User: The target is flavodoxin from Coriobacteriales: MAKALVAYFSASGTTKRVAKRLAKAAGADLFRIEPEVPYTSADLNWRDRQSRTTKEKNDHSIRLALKGAVLDVSGYDVVYVGFPIWWYTSPNIVNTFLESADFSGKTIVPFATSGGNNAAASSCDLTPSAPGAQGEPGVFLNGATDARLVKLVQQYA

The starting nanobody, numbered sequentially, is: QVQLVESGGGLVQAGGSLRLSCAASGRTLSDYPVAWFRQAPGKEREFVAAVFRLGGTAYADSVKGRFTISRDNAKNTVFLQMNSLKPEDTAVYYCAADELVFSIRDPEDYDYWGQGTQVTVSS

Predicted starting complex, target first:
Amino acid sequence: MAKALVAYFSASGTTKRVAKRLAKAAGADLFRIEPEVPYTSADLNWRDRQSRTTKEKNDHSIRLALKGAVLDVSGYDVVYVGFPIWWYTSPNIVNTFLESADFSGKTIVPFATSGGNNAAASSCDLTPSAPGAQGEPGVFLNGATDARLVKLVQQYA
Amino acid sequence: QVQLVESGGGLVQAGGSLRLSCAASGRTLSDYPVAWFRQAPGKEREFVAAVFRLGGTAYADSVKGRFTISRDNAKNTVFLQMNSLKPEDTAVYYCAADELVFSIRDPEDYDYWGQGTQVTVSS
Repeated sequence: MAKALVAYFSASGTTKRVAKRLAKAAGADLFRIEPEVPYTSADLNWRDRQSRTTKEKNDHSIRLALKGAVLDVSGYDVVYVGFPIWWYTSPNIVNTFLESADFSGKTIVPFATSGGNNAAASSCDLTPSAPGAQGEPGVFLNGATDARLVKLVQQYA
Repeated sequence: QVQLVESGGGLVQAGGSLRLSCAASGRTLSDYPVAWFRQAPGKEREFVAAVFRLGGTAYADSVKGRFTISRDNAKNTVFLQMNSLKPEDTAVYYCAADELVFSIRDPEDYDYWGQGTQVTVSS
């Protein structure tokens, strides 16, 4: 039986709620990806071209410090990586997380919520930050039923 | 109901080692994420290390490479091996557990706590 981790970043709580349900369906451990400097409401204003998130989206080389924890992922076979989509892409903090540990030999399954769609989710390629991992197409899980979450989990069981 | 009891604290010189134990009764710890926190006088309780249900671990930056958390399910016990101790590691150490933990670093996510064990590191 594959050992699973659900790692997620959530700014507004939508990803957190899906991650909890996915972790329950997978019998997975749950880990919150947290930036050392939290996002404020002003930071999250996507209409402001000078906001923190707009700047981060426009410069994919930016890496945000993680809040003080070093995660050992060696025991997991499958890692679901959850995040809100910001302007059709994943937040840079997700790349920081994947670069903070050795994911070689693991299956990485991105899942996305919030302002995206299935096309945006499936185009998020996190494998450059997880060398040696098997990257899967991301899935959009807004409004996903428990049955859909179970089906997703069975695909990677 | 999980009841947690820490032991293994004490006085040690800088550079020394201690091994803390968190023993549980009432329920098996194998079903829970378990964390160690510490609180120095006049400071807030801060995260030290955690072990997840499936065996994943996480450490605060200040202790990584020096501390090792482990779980022995047969003994229903979680350990914190503390090496290369520094005076700034002086604190009361608490173990904590909860069935559902969203942020392992936040003390408010844990309902079950031990009484604490004092660790004092002299220069």

Advisor: All structures and binding changes here come from a model's predictions, not from measurements.

User: The first mutant is F52L with A58M, in CDR2. Both original residues touch target Leu71, and binder Phe52 also meets target Asp29. What happens?

Advisor: It outperforms the start in silico and becomes the running best. Leu52 keeps both contacts and Met58 shifts to target Ala69. Neither replacement can be credited alone.

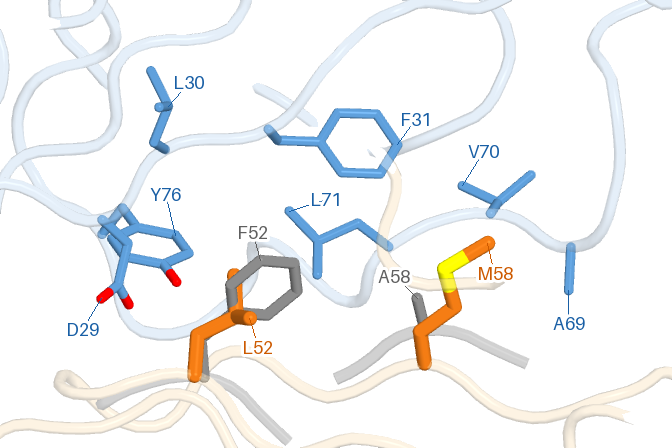
F52L and A58M near target Asp29, Ala69 and Leu71, with old side chains gray, new ones orange and target residues blue. Throughout, dashed lines are the polar contacts of just the one model drawn; the text goes by what most predictions agree on, which may be fewer bonds.

User: What about R53L, G56I, F102K and R105Y? The backbones of binder Arg53 and Gly56 hydrogen-bond to target Asp29 and Tyr76. In CDR3, Phe102 lies against target Tyr8, Lys16, Lys20 and Leu30, and Arg105 against Gly68.

Advisor: The mutant is far less likely to bind, by the model, and has no reliable placement. Lys102 may be repelled by the target's lysines.

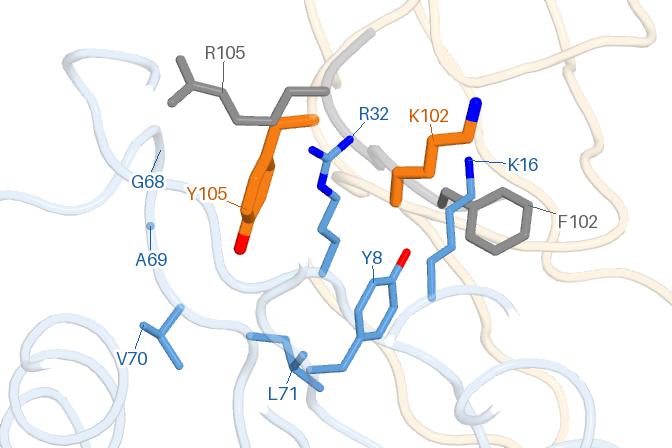
F102K and R105Y near target Tyr8, Lys16 and Gly68.

User: And L52R, R53Y, L54K and M58I? The current residues contact target Ala28, Asp29, Ala69, Leu71 and Tyr76.

Advisor: They are predicted to be strongly deleterious, leaving the pose uncertain. Charges may suit this partly nonpolar patch poorly, despite target Asp29.

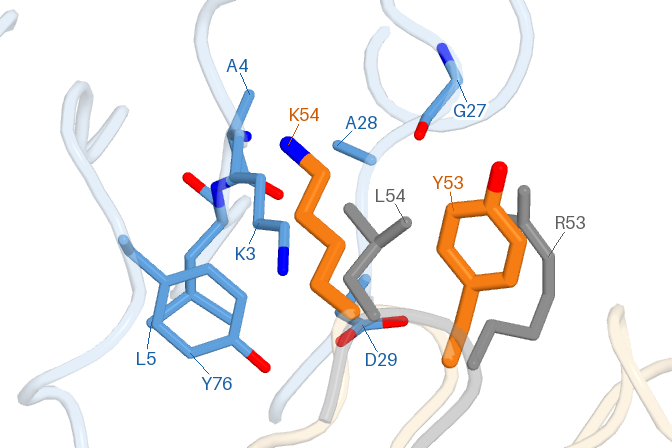
L54K and R53Y overlaid on the earlier pose, near target Asp29 and Tyr76.

User: How about G56D, L100M, F102M and S103P? Gly56 bonds to target Tyr76, Leu100 and Phe102 share target Lys20, and Ser103 bonds to target Arg32 and Glu34.

Advisor: This underperforms badly in silico, with no dependable complex. One possible cause is that proline lacks serine's hydrogen-bond donors.

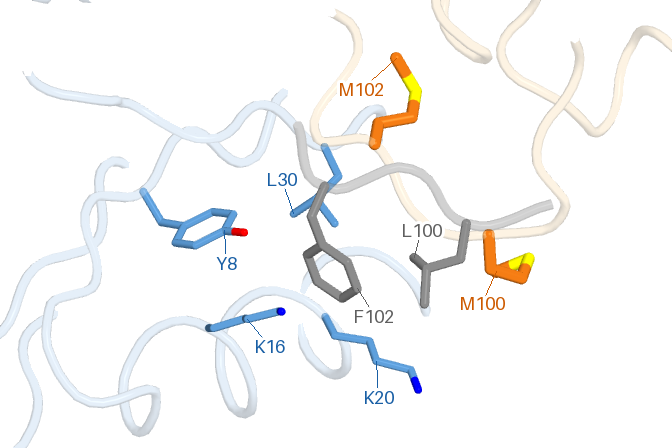
F102M and L100M overlaid on the earlier pose, near target Lys20 and Leu30.

User: What of L52I, R53K, T57A and L100P? Leu52 and Arg53 contact target Asp29, Thr57 pairs backbones with target Asp72, and Leu100 touches target Lys20.

Advisor: Binding becomes much less likely, by the model, and the pose is unresolved. Proline might distort CDR3.

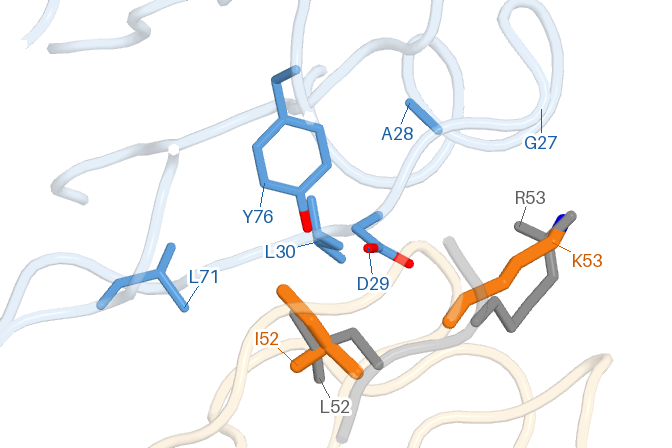
L52I and R53K near target Asp29 and Leu71.

User: And just G56E with T57N, where the backbone bonds to target Tyr76 and Asp72?

Advisor: The pair is predicted to be highly deleterious, with no trustworthy placement. Glutamate may be too large or too negative near target Asp72.

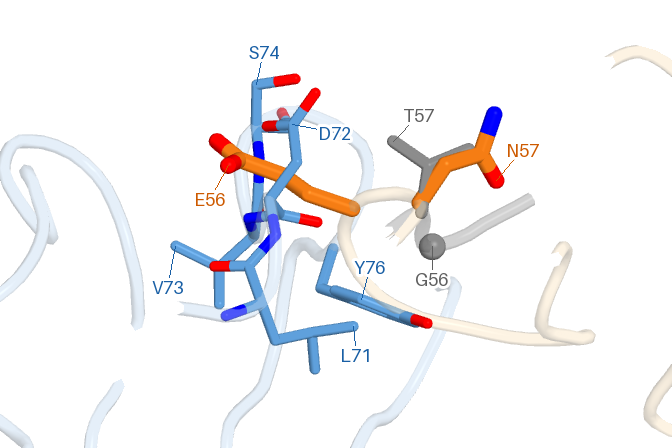
G56E and T57N overlaid on the earlier pose, near target Asp72 and Tyr76.

User: What about P33V, G56S, M58A and D109E? Gly56 bonds to target Tyr76 and Met58 touches target Ala69; the others lack steady contacts.

Advisor: This mutant is more likely to bind, by the model, and becomes the running best. Ser56 touches target Leu71 and hydrogen-bonds to Tyr76 and the Asp72 backbone, while the restored Ala58 meets target Ala69 and Leu71. Small side chains plausibly fit this close approach, though no replacement is isolated.

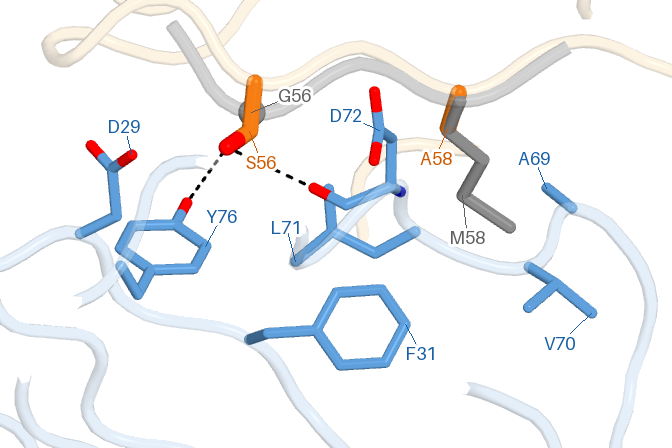
G56S and M58A near target Ala69, Leu71, Asp72 and Tyr76.

User: How do L52F, L54M, T57N and F102H fare? Both leucines touch target Asp29, Thr57 bonds to target Asp72, and Phe102 sits by target Tyr8, Lys16, Lys20 and Leu30.

Advisor: They greatly underperform in silico. His102 adds a hydrogen bond to target Tyr8, while binder Arg105 loses its packing against target Lys67 and Gly68. Most contacts persist, so the size of the drop is unexplained.

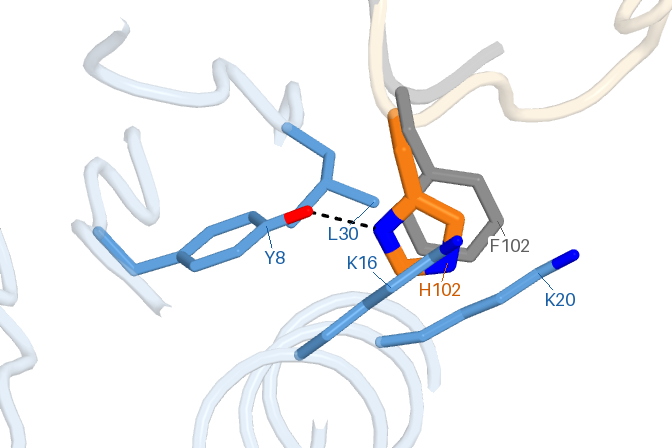
F102H near target Tyr8, Lys16, Lys20 and Leu30.

User: And S56D, T57L, Y59R and L100F? Ser56 and Thr57 bond to target Asp72, Tyr59 grazes target Ala69, and Leu100 touches target Lys20.

Advisor: The predicted effect is severely deleterious, without a settled pose. An acid near target Asp72 may again contribute.

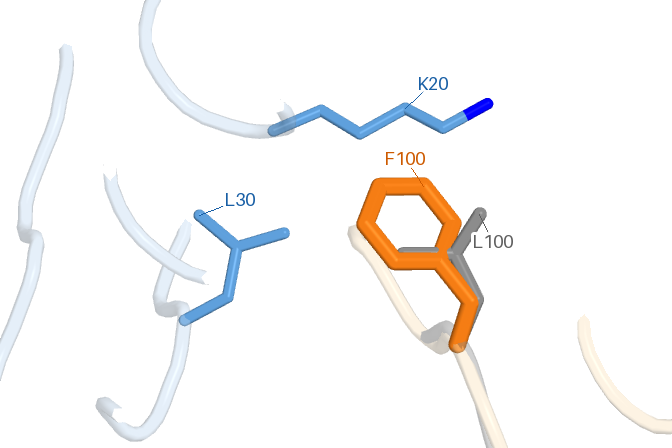
L100F overlaid on the earlier pose, near target Lys20 and Leu30.

User: What of L54E, S56R, A58I and L100I? The present residues' partners include target Asp29, Tyr76, Leu71 and Lys20, respectively.

Advisor: By the model, this mutant is far less likely to bind and cannot be placed reliably. Glu54 could repel target Asp29, and Arg56 could crowd the interface.

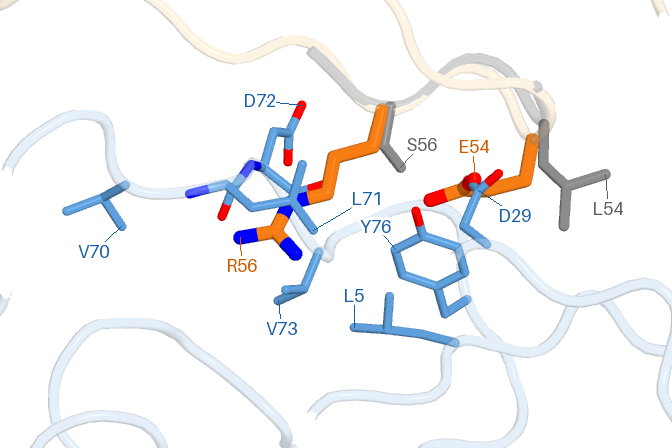
S56R and L54E overlaid on the earlier pose, near target Asp29 and Tyr76.

User: How about T28S, S56G, V101P and R105S? Binder Thr28 has no steady contact, Ser56 bonds to target Tyr76, Val101 brushes target Leu30, and Arg105 forms a salt bridge with target Glu34.

Advisor: The set is predicted to be about neutral, so the running best stays. Gly56, Pro101 and Ser105 only skim the target, but binder Leu100 gains contacts with target Lys20 and Lys24, perhaps compensating.

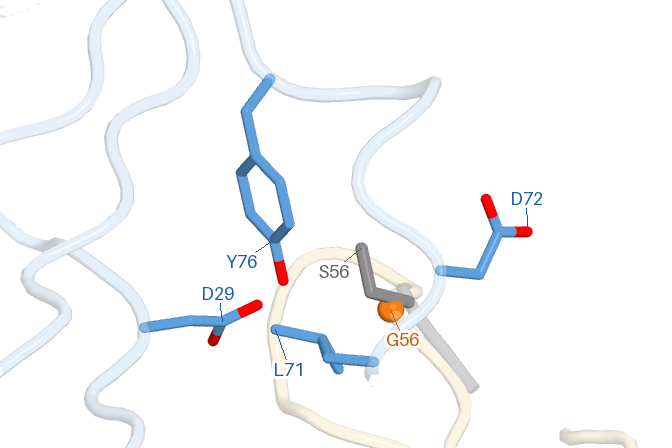
S56G near target Leu71, Asp72 and Tyr76.

User: And L54Y, S56L, F102P and I104R? Leu54 and Ser56 contact target Asp29 and Tyr76, Phe102 pairs backbones with target Arg32, and Ile104 grazes target Phe31.

Advisor: In silico it underperforms by a wide margin, with no clear pose. Extra bulk in CDR2 or the lost ring at 102 could be responsible.

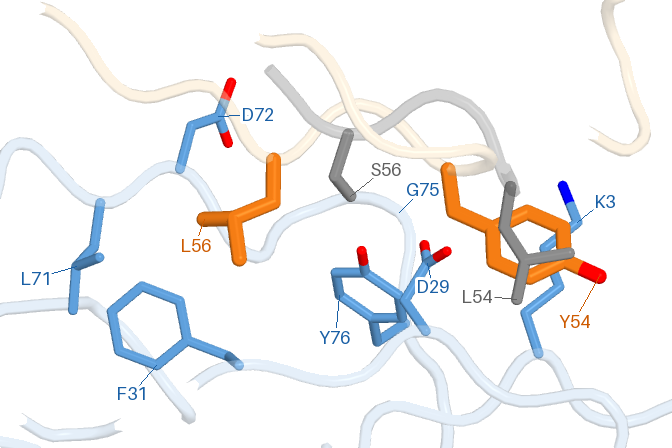
S56L and L54Y near target Asp29, Leu71 and Tyr76.

User: What about A58I with F102W? Ala58 touches target Ala69 and Leu71, and Phe102's partners include target Leu30 and Arg32.

Advisor: The pair is predicted to be strongly deleterious. Ile58 keeps only target Leu71; Trp102 gains a backbone hydrogen bond to target Tyr8 but loses Leu30 and Arg32. Either replacement may be too large.

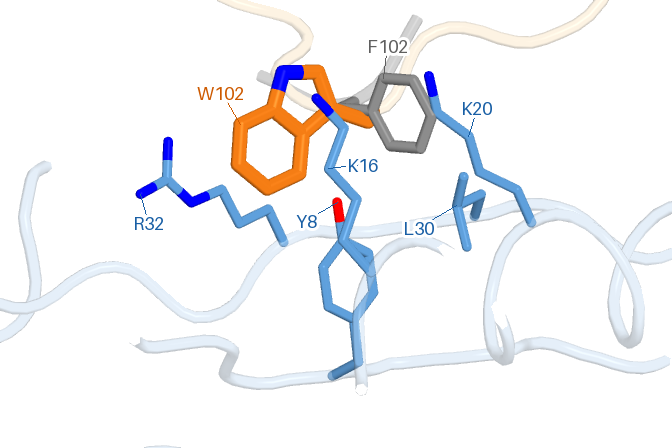
F102W near target Tyr8, Leu30 and Arg32.

User: And R53A with L54H? Both current residues contact target Ala28 and Asp29.

Advisor: Binding is much less likely, by the model, and the placement is doubtful. Losing arginine's hydrogen bond or leucine's nonpolar packing may loosen CDR2.

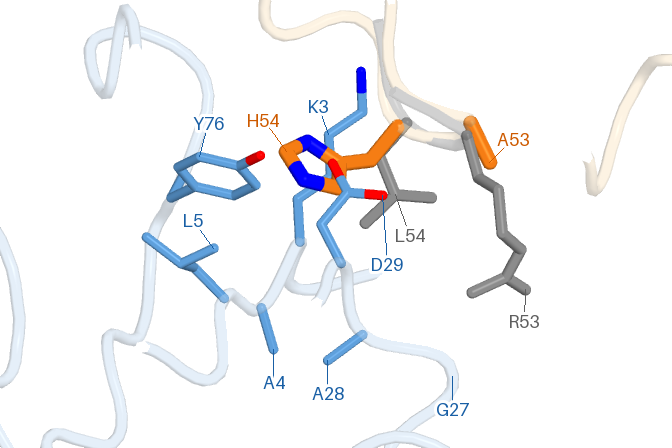
L54H and R53A overlaid on the earlier pose, near target Ala28 and Asp29.

User: How do L52I, L54I, S56P and A58G fare? The leucines rest on target Asp29, the other two on target Leu71.

Advisor: They underperform sharply in silico, giving no credible complex. Branching near the backbone, proline and glycine could each reshape the loop.

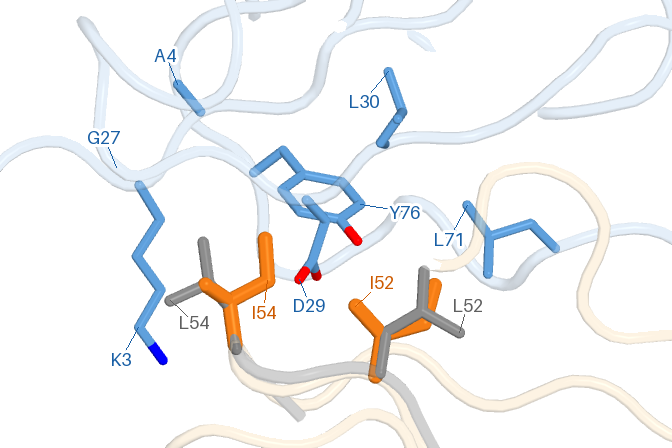
L54I and L52I overlaid on the earlier pose, near target Asp29 and Leu71.

User: What of R53S, L54M, Y59R and F102L? Arg53 and Leu54 contact target Ala28, Tyr59 brushes target Ala69, and Phe102 reaches target Tyr8 and Arg32.

Advisor: This mutant is far less likely to bind, by the model. Arg59 pairs backbones with target Val70, but contacts with target Ala28, Tyr8 and Arg32 vanish at these positions, which may outweigh that gain.

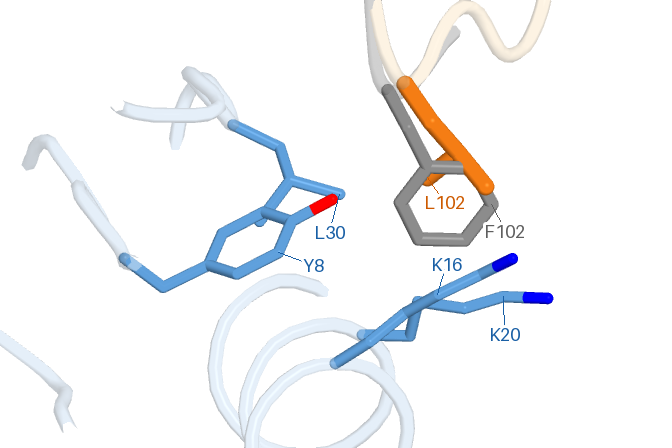
F102L near target Tyr8, Lys16, Lys20 and Leu30.

User: And L54P, Y59T, S103T and R105Y? Leu54's backbone bonds to target Asp29, Tyr59 skims target Ala69, and Ser103 and Arg105 engage target Glu34.

Advisor: They are predicted to be very deleterious, with the pose undetermined. Proline has no amide hydrogen, so the bond to target Asp29 probably breaks.

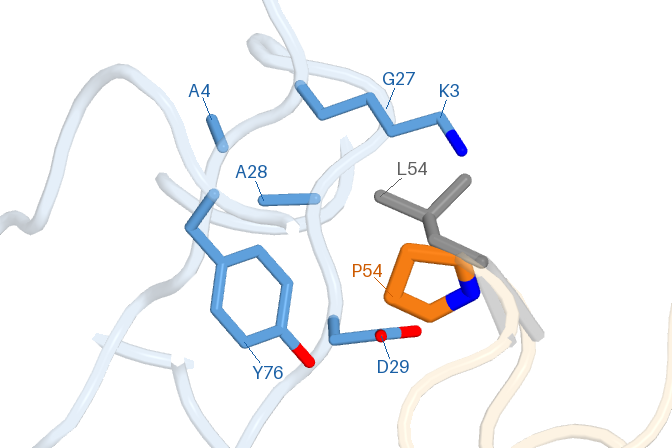
L54P overlaid on the earlier pose, near target Ala28 and Asp29.

User: How about L29A, V101P, F102Y and R105S? Binder Leu29 lacks steady contacts, Val101 and Phe102 meet target Leu30, and Arg105 pairs with target Glu34 beside Lys67.

Advisor: The mutant outperforms the running best in silico and replaces it. Tyr102 lies against target Lys16 and Lys20 and makes a backbone hydrogen bond to Tyr8. Ser105 bonds to target Glu34 without putting a positive charge near Lys67, which may help. However, V101P and R105S also appear in the neutral mutant, so the credit is uncertain.

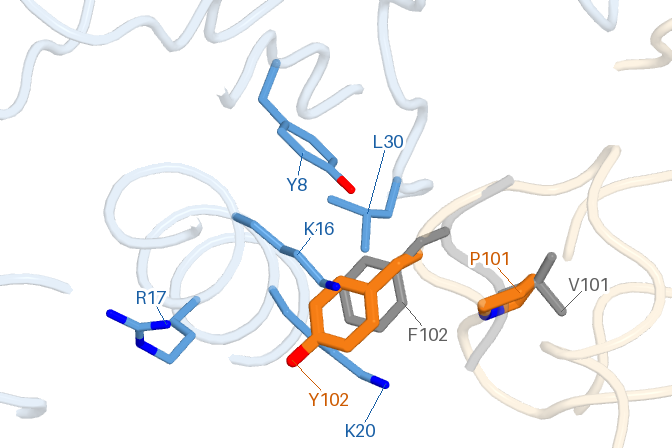
F102Y and V101P near target Tyr8, Lys16 and Lys20.

User: Which design is best overall?

Advisor: This latest one, carrying L29A, P33V, F52L, G56S, V101P, F102Y, R105S and D109E. It has a confidently predicted interface and far outperforms the start in silico: QVQLVESGGGLVQAGGSLRLSCAASGRTASDYVVAWFRQAPGKEREFVAAVLRLGSTAYADSVKGRFTISRDNAKNTVFLQMNSLKPEDTAVYYCAADELPYSISDPEEYDYWGQGTQVTVSS

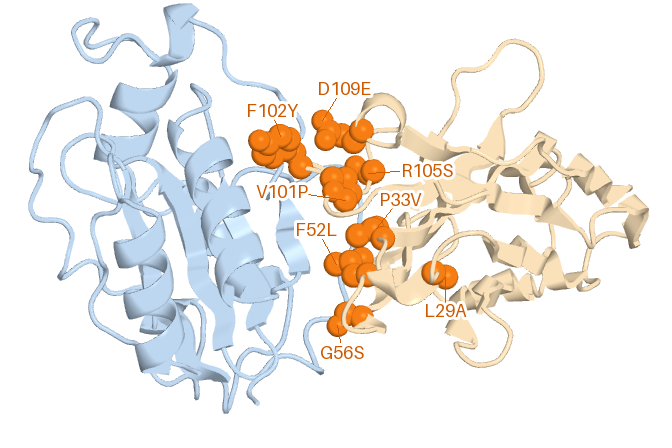
The final complex, with the target pale blue, the binder pale orange and side chains that differ from the start as orange spheres.

User: What does this target want from a binder?

Advisor: The predictions favor a CDR2 held by backbone hydrogen bonds, from binder positions 53 and 54 to target Asp29, 57 to Asp72 and 59 to Val70. They favor leucines at 52 and 54, arginine at 53, and small residues at 56 and 58, facing target Tyr76 and Leu71.

In CDR3, they favor Leu100 and tyrosine or phenylalanine at 102 against the target's lysine-bearing helix, Ile104 on target Phe31, and serines at 103 and 105 bonding to target Glu34, where a salt bridge appears dispensable.

They disfavor charge or bulk at binder position 56, replacing Arg53 or Leu54, and the other residues tried at 102. Because replacements always come in groups, these preferences remain inferences.